# Side-chain changes in a minibinder against a Salinispora nuclear transport factor 2 family protein

The target was a nuclear transport factor 2 family protein from Salinispora.

Target sequence, possibly one domain of the protein: METLENADAENFAKLLREDVRVTMPPDPLWIVGRDVFVAVLVAQFDPASPAYFGTWRALPAHANGQPAIAGYVRRPGEAIYRPQVLNVFRIDEGMIAEITAFSPEVFASFNLPDSL

Starting minibinder: DKVRNFRRILEEFLEEFGEDDPFARFFKELLKLIMKEDDEEDKESNFLLAVILMIRYIKRRNDKELLERFKRRMRENDPEFLDRAEELAERFFN

The predicted pose of the binder on its target:
Amino acid sequence: METLENADAENFAKLLREDVRVTMPPDPLWIVGRDVFVAVLVAQFDPASPAYFGTWRALPAHANGQPAIAGYVRRPGEAIYRPQVLNVFRIDEGMIAEITAFSPEVFASFNLPDSL
Amino acid sequence: DKVRNFRRILEEFLEEFGEDDPFARFFKELLKLIMKEDDEEDKESNFLLAVILMIRYIKRRNDKELLERFKRRMRENDPEFLDRAEELAERFFN
């Protein structure tokens, strides 16, 4: 999840395998399907969307030898970017096949900043 | 059939927002995408996401009465499902 504009969400979508799975350990929840995930993602970045989170910033990271992105969000009316999600990517044949989404409490364990 | 019940409940509450509401239009498309998935467990998991988004939207409207009606309706259907949705909303969709 980059801090770039909404058009970058669509470019990110091109990296997702059609059957991508998004998991949220340790919770037994997953999101299945590129189209479902992209719909939600686009809505989160669009300021006109009722699902808008705020503005995003991202730090590159690695976890267990896999590429990752640490996402931070600044809510409307707030001054700082707070931890939101650490997304770890499994790449298969040049496409993202799996995203493992860790909640913000792991950020300290990965030496990620408490805010931006 | 859990999926059919989740869909029906979500569609009932979408009618509260009206046809021209931007969230209602987005959410209807989301439900269509969820229903395309063949695996019932995968659909059920995607519905948990939909419930989370509905809770979040109603909270943003500051409509406490609608929120309590929605939660009650979901709790009558599947109380553990609602509990999971609320926990995940706090952790990932706050």

All structures and effects on binding described here were computational predictions, with no experimental measurement behind them.

1. Changing Leu48 to Gly, in helix 3 of the starting binder, was predicted to boost binding. The leucine had rested against target Leu29, which glycine hardly reached. Elsewhere, binder Phe92 gained contact with target Val85, and binder Asn94 a hydrogen bond to target Arg75. Removing the side chain may have let the binder's C-terminal end settle more closely. This design became the current lead.

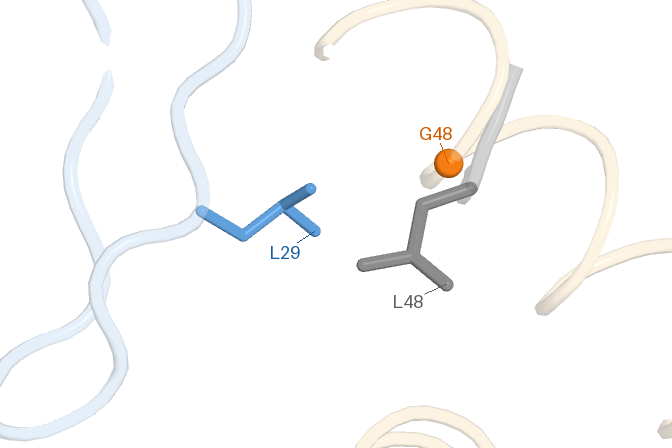
Leu48 to Gly beside target Leu29, with the old side chain in gray, the new residue in orange and the target in blue. In every panel, a dashed line is a polar contact in that particular model; some don't hold up in repeat predictions, and the text doesn't count them.

2. Predicted affinity was higher after the change of Glu37 to Pro in a binder loop. Glutamate had only grazed target Val32, whereas the proline ring packed against it, plausibly a better match for that nonpolar side chain. The neighbouring binder Lys36 also gained a salt bridge to target Asp35, although binder Arg84 lost one to target Asp27. The proline was carried forward.

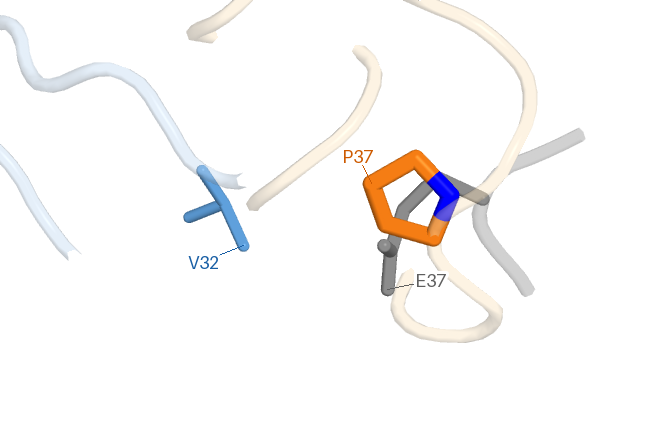
Glu37 to Pro, shown with target Val32.

3. The change of Arg91 to Glu, in binder helix 5, came out behind in the prediction. Arginine had formed a salt bridge with target Asp27 and lain against target Ser103. Glutamate lost both and put a negative charge near Asp27, probably turning attraction into repulsion. The current lead kept Arg91.

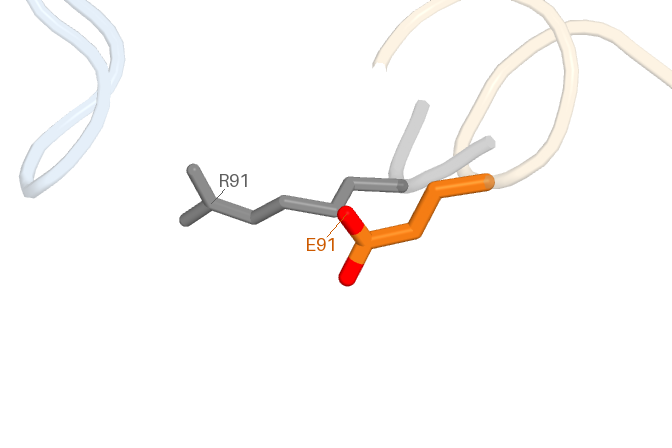
Arg91 to Glu, with the old binder laid onto the new pose and no target residue near enough to draw.

4. Changing Arg56 to Leu, in binder helix 3, was predicted to diminish binding greatly. Despite lying near the positive target Arg75, the arginine had hydrogen-bonded to the backbone of target Ala51 and packed against target Phe53. Leucine, whose side chain cannot donate a hydrogen bond, held no stable contact. The bond from binder Asp42 to target Trp30 also disappeared, suggesting a wider disturbance. The change was discarded.

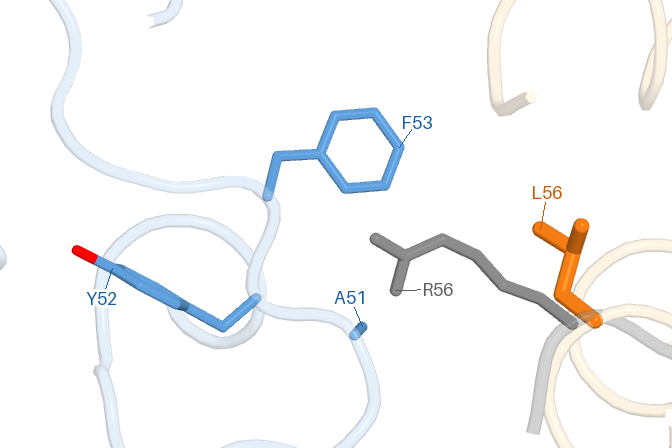
Arg56 to Leu, with target Ala51, Tyr52 and Phe53.

5. With Lys36 changed to Arg in binder helix 2, predicted affinity was lower. Both residues formed a salt bridge with target Asp35, so the local contacts did not explain the result. Farther away, binder Phe81 and Arg84 lost contact with target Leu29, though other contacts appeared. Lysine stayed.

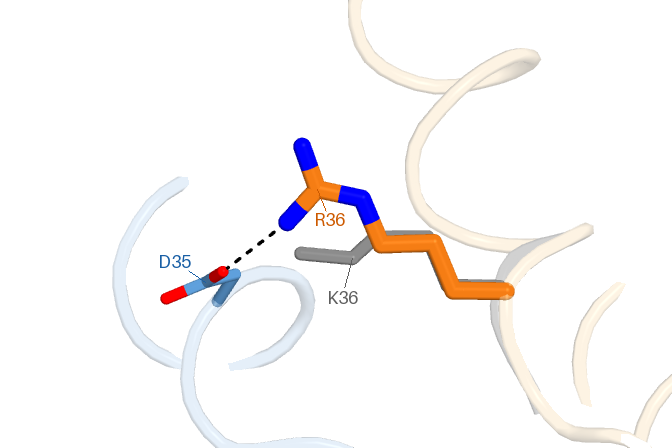
Lys36 to Arg beside target Asp35.

6. The change of Phe23 to Ala, in binder helix 2, came out ahead in the prediction. Alanine still touched target Pro50, as the aromatic ring had. Binder Phe26, Phe27 and Leu53 now met that proline too, while binder Pro22 left it. The smaller side chain may have made room for the target loop to nestle among these nonpolar groups. Ala23 joined the current lead.

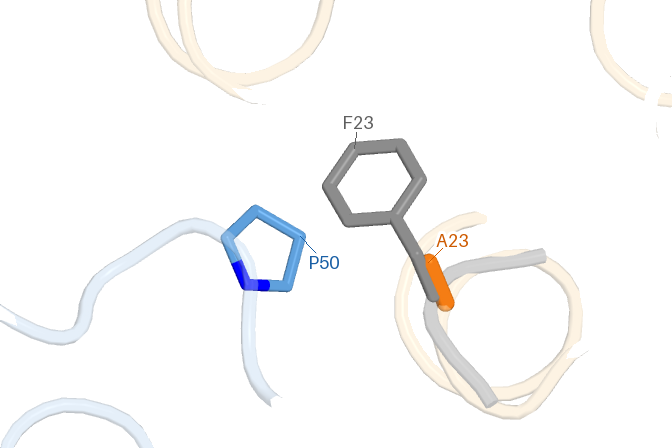
Phe23 to Ala, shown with target Pro50.

7. Predicted affinity was far lower when Asn46 was changed to Ile in binder helix 3. Asparagine had hydrogen-bonded to the backbone of target Val32, whereas isoleucine leaned on target Val36. Binder Ile34, Pro37 and Asp42 also lost interactions with target Val36, Val32 and Trp30, respectively. The amide's bond probably helped to align this region, and Asn46 was retained.

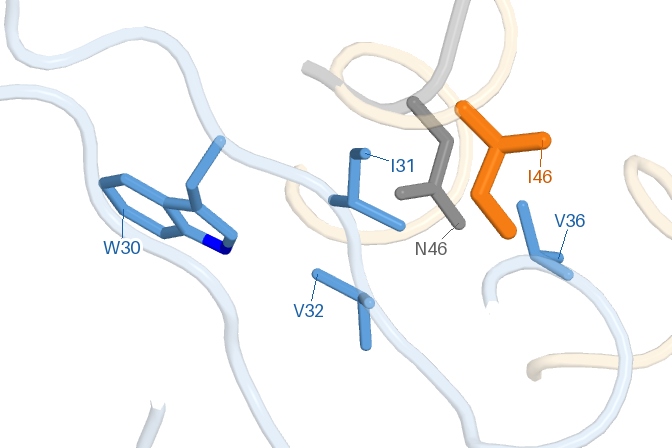
Asn46 to Ile, with target Trp30, Ile31, Val32 and Val36.

8. Changing Phe6 to Leu, in binder helix 1, was predicted to boost binding. Neither residue made lasting contact with the target, so the interface offered no explanation. An effect on the binder's own packing was possible but unproven. Leu6 was carried forward.

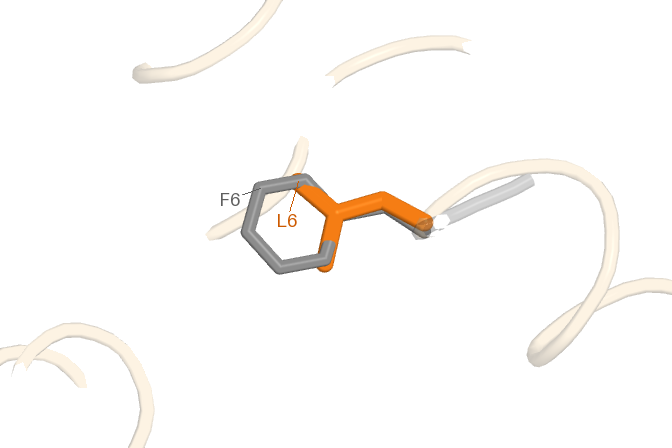
Phe6 to Leu, with no target residue close enough to show.

9. The change of Phe92 to Met, in binder helix 5, was predicted to diminish binding. The ring had sat among target Met24, Val85, Ala101, Phe102 and Ser103. Methionine kept only the Met24 contact and the hydrogen bond from its own backbone to target Gln84. A slender, flexible chain apparently filled this site less well than a broad aromatic ring, and the current lead kept Phe92.

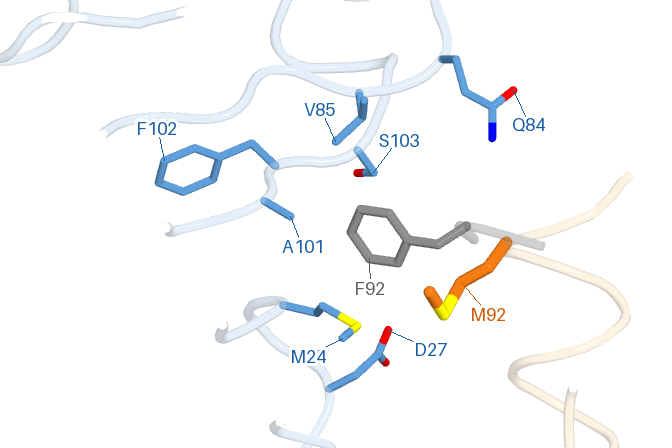
Phe92 to Met among target Met24, Asp27, Gln84, Val85, Ala101, Phe102 and Ser103.

10. Changing Ile34 to Lys, in binder helix 2, left the design far behind in the prediction. Isoleucine had packed against target Val36, which lysine scarcely brushed. A long, charged side chain was probably a poor substitute for a compact nonpolar one opposite this valine. The change was dropped.

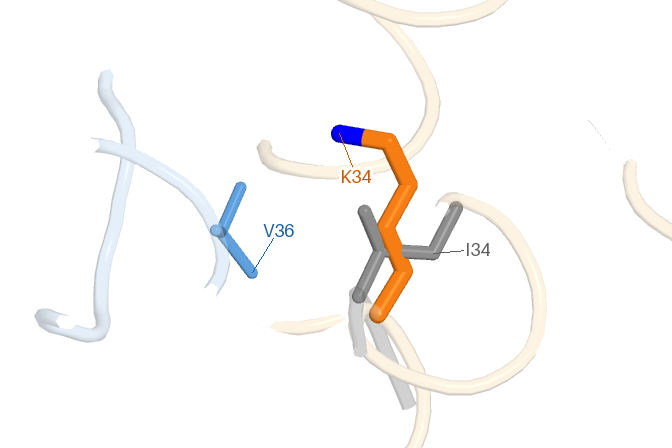
Ile34 to Lys beside target Val36.

11. Predicted affinity was about the same after the change of Arg84 to Met in binder helix 5. Both side chains lay against target Pro28 and Leu29, and binder Phe81 gained contact with Leu29. The positive charge therefore seemed dispensable here. The current lead remained as it was.

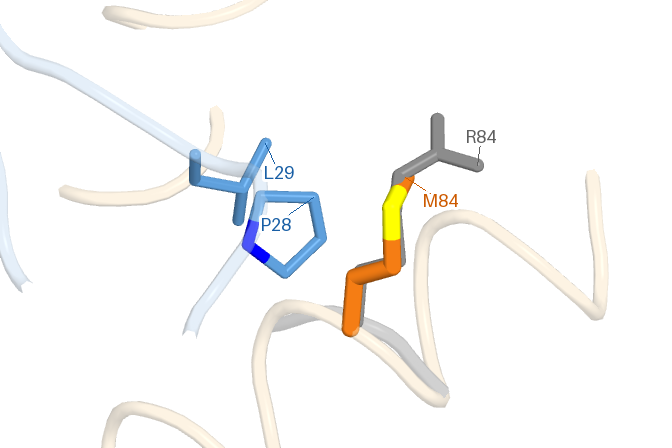
Arg84 to Met, with target Pro28 and Leu29.

12. Changing Leu49 to Ala, in binder helix 3, was predicted to diminish binding sharply. Leucine had spanned target Ile31 and Val40, but alanine reached only Ile31. The shorter side chain probably left a gap over this hydrophobic patch, for which a new contact between binder Glu41 and target Trp30 did not compensate. Leu49 was kept.

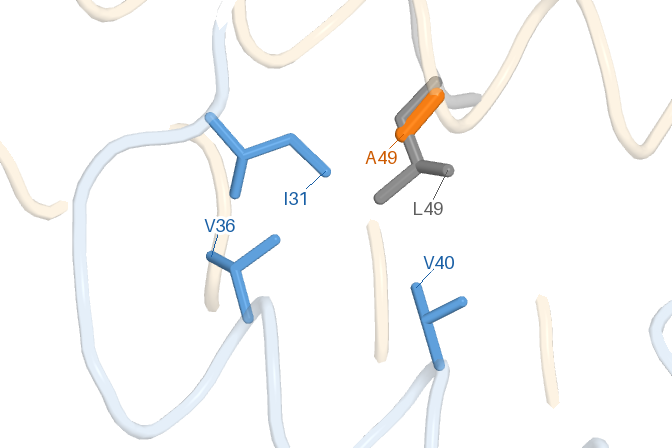
Leu49 to Ala, with target Ile31, Val36 and Val40.

13. The change of Leu33 to His, in binder helix 2, came out behind in the prediction. Either residue touched target Asp35, but other contacts shifted. Notably, target Val36 lost binder Ile34 as a partner and gained binder Asn46. The more polar ring may have unsettled the neighbouring packing, although the mixed gains and losses left the cause uncertain. Leucine stayed.

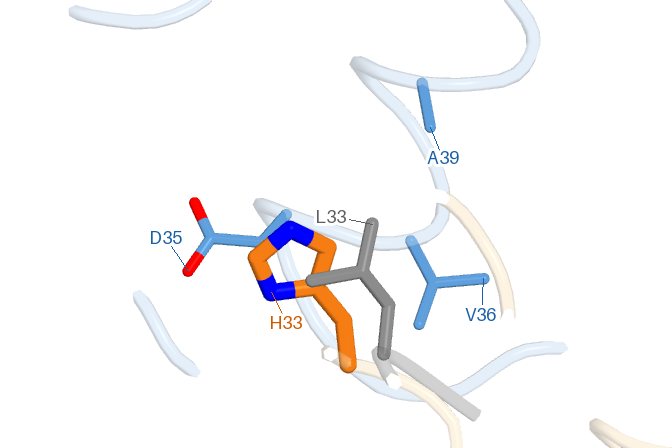
Leu33 to His near target Asp35, Val36 and Ala39.

14. Changing Phe27 to Leu, in binder helix 2, left predicted binding essentially unchanged. Leucine preserved the contact with target Pro50, although binder Tyr57 lost its own. A nonpolar side chain seemed sufficient at position 27 without an aromatic ring. The change was not adopted.

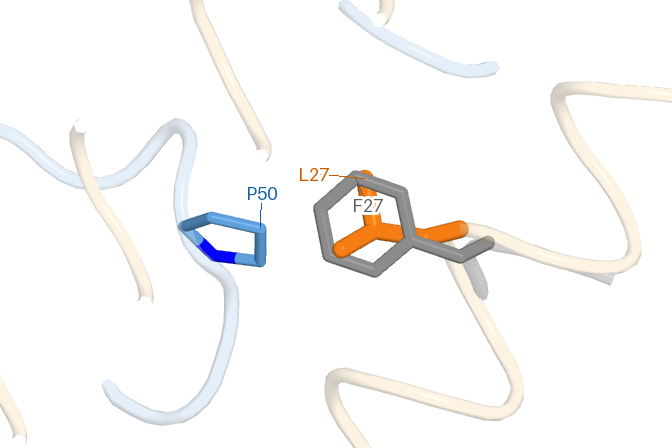
Phe27 to Leu beside target Pro50.

15. The change of Glu16 to Lys, in binder helix 1, came out about level in the prediction. Neither side chain engaged the target consistently, which probably explained why reversing the charge mattered so little. The current lead kept glutamate.

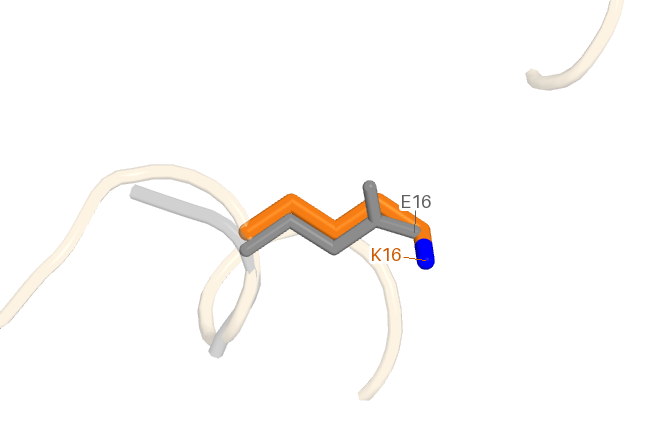
Glu16 to Lys, with no target residue near enough to draw.

16. Predicted affinity was much lower with Ile34 changed to Tyr in binder helix 2. Tyrosine still packed against target Val36, so lost contact did not account for the drop. Taken with the lysine in step 10, the result suggested that this site suited a compact, wholly nonpolar side chain. Isoleucine was retained.

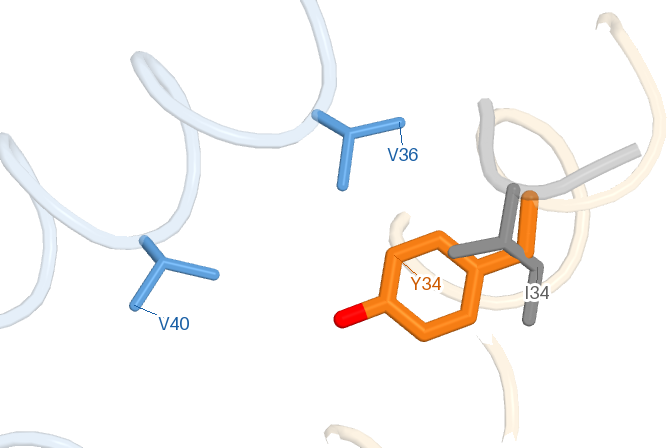
Ile34 to Tyr, with target Val36 and Val40.

17. Changing Arg84 to Ser, in binder helix 5, made little difference to predicted affinity. Serine kept the contact with target Leu29 but fell short of target Pro28, while binder Phe81 again met Leu29. A long side chain appeared unnecessary here, and the current lead stood.

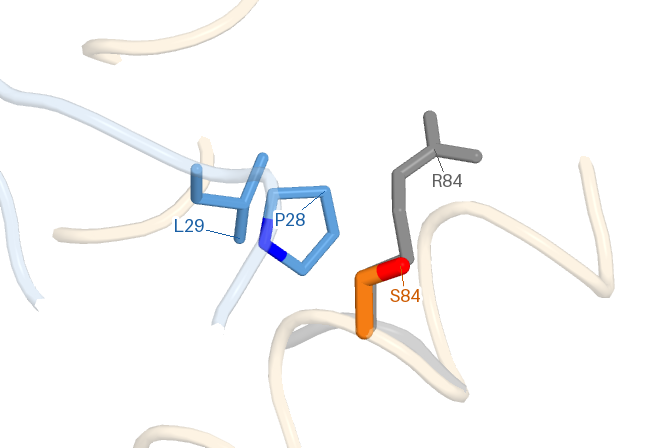
Arg84 to Ser near target Pro28 and Leu29.

18. With Arg84 changed to His, the binder roughly matched the current lead in the prediction. Histidine touched target Pro28 and Leu29 as arginine had, and binder Phe81 gained the contact seen in steps 11 and 17. The position thus seemed tolerant of varied sizes and chemistries. Arginine remained.

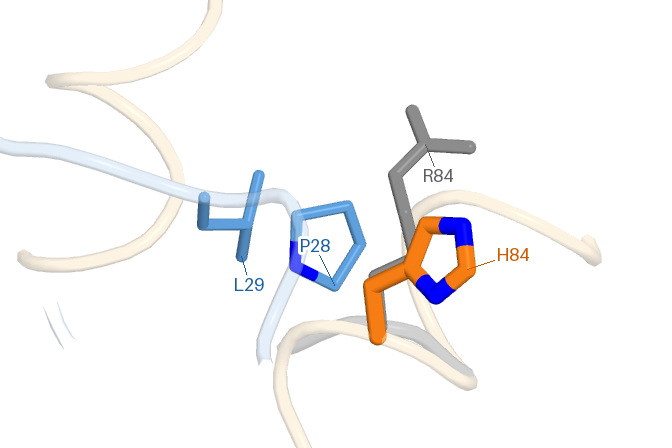
Arg84 to His, shown with target Pro28 and Leu29.

19. The change of Arg56 to Glu, in binder helix 3, was predicted to diminish binding. In the current lead, arginine hydrogen-bonded to the backbone of target Pro50 and Tyr52 and lay against target Phe53. Glutamate merely skimmed Pro50. As in step 4, losing the backbone bonding and packing probably outweighed any relief of repulsion from target Arg75. The change was rejected.

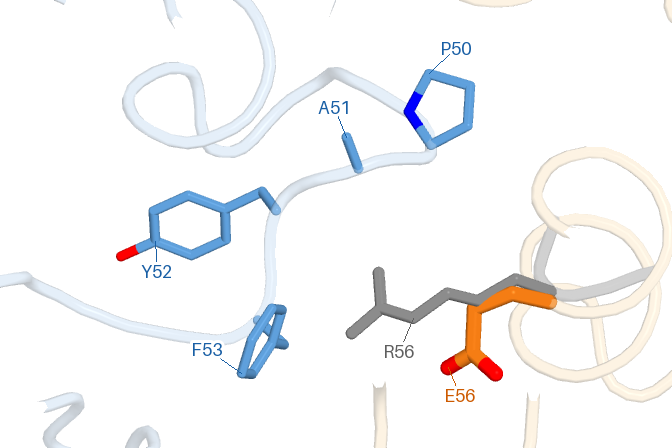
Arg56 to Glu, with target Pro50, Ala51, Tyr52 and Phe53.

The best design was the one reached in step 8, combining Leu48 to Gly, Glu37 to Pro, Phe23 to Ala and Phe6 to Leu. It came out far ahead of the starting binder in the prediction, and its interface was modelled with confidence.

Final sequence: DKVRNLRRILEEFLEEFGEDDPAARFFKELLKLIMKPDDEEDKESNFGLAVILMIRYIKRRNDKELLERFKRRMRENDPEFLDRAEELAERFFN

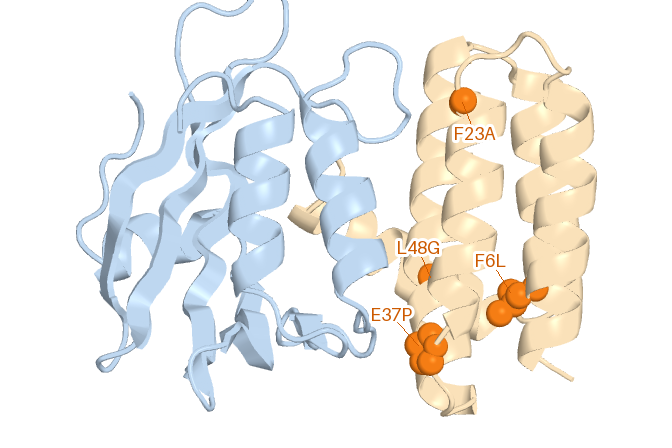
The whole final complex, with the target in pale blue, the binder in pale orange and the side chains that differ from the start as orange spheres.

Against this target, the predictions favored well-fitted nonpolar side chains at the main packing sites. Binder position 34 called for a compact isoleucine against target Val36, position 49 for a leucine spanning target Ile31 and Val40, and position 92 for an aromatic ring among target Met24, Val85 and Phe102. They also favored hydrogen-bond donors facing the target backbone, namely binder Asn46 at Val32 and binder Arg56 at the Pro50 loop. Positive side chains suited the acidic sites, with binder Arg91 opposite target Asp27, and lysine in preference to arginine at binder position 36 opposite target Asp35.

Around these anchors, the predictions favored small residues at binder positions 23 and 48, proline at 37, and leucine at 6 and 33, while positions 16, 27 and 84 tolerated the changes tried. The changes to avoid, judged by the largest predicted losses, were swapping the donors at 46 or 56 for nonpolar residues, trimming Leu49, and placing a charged or bulky side chain at 34.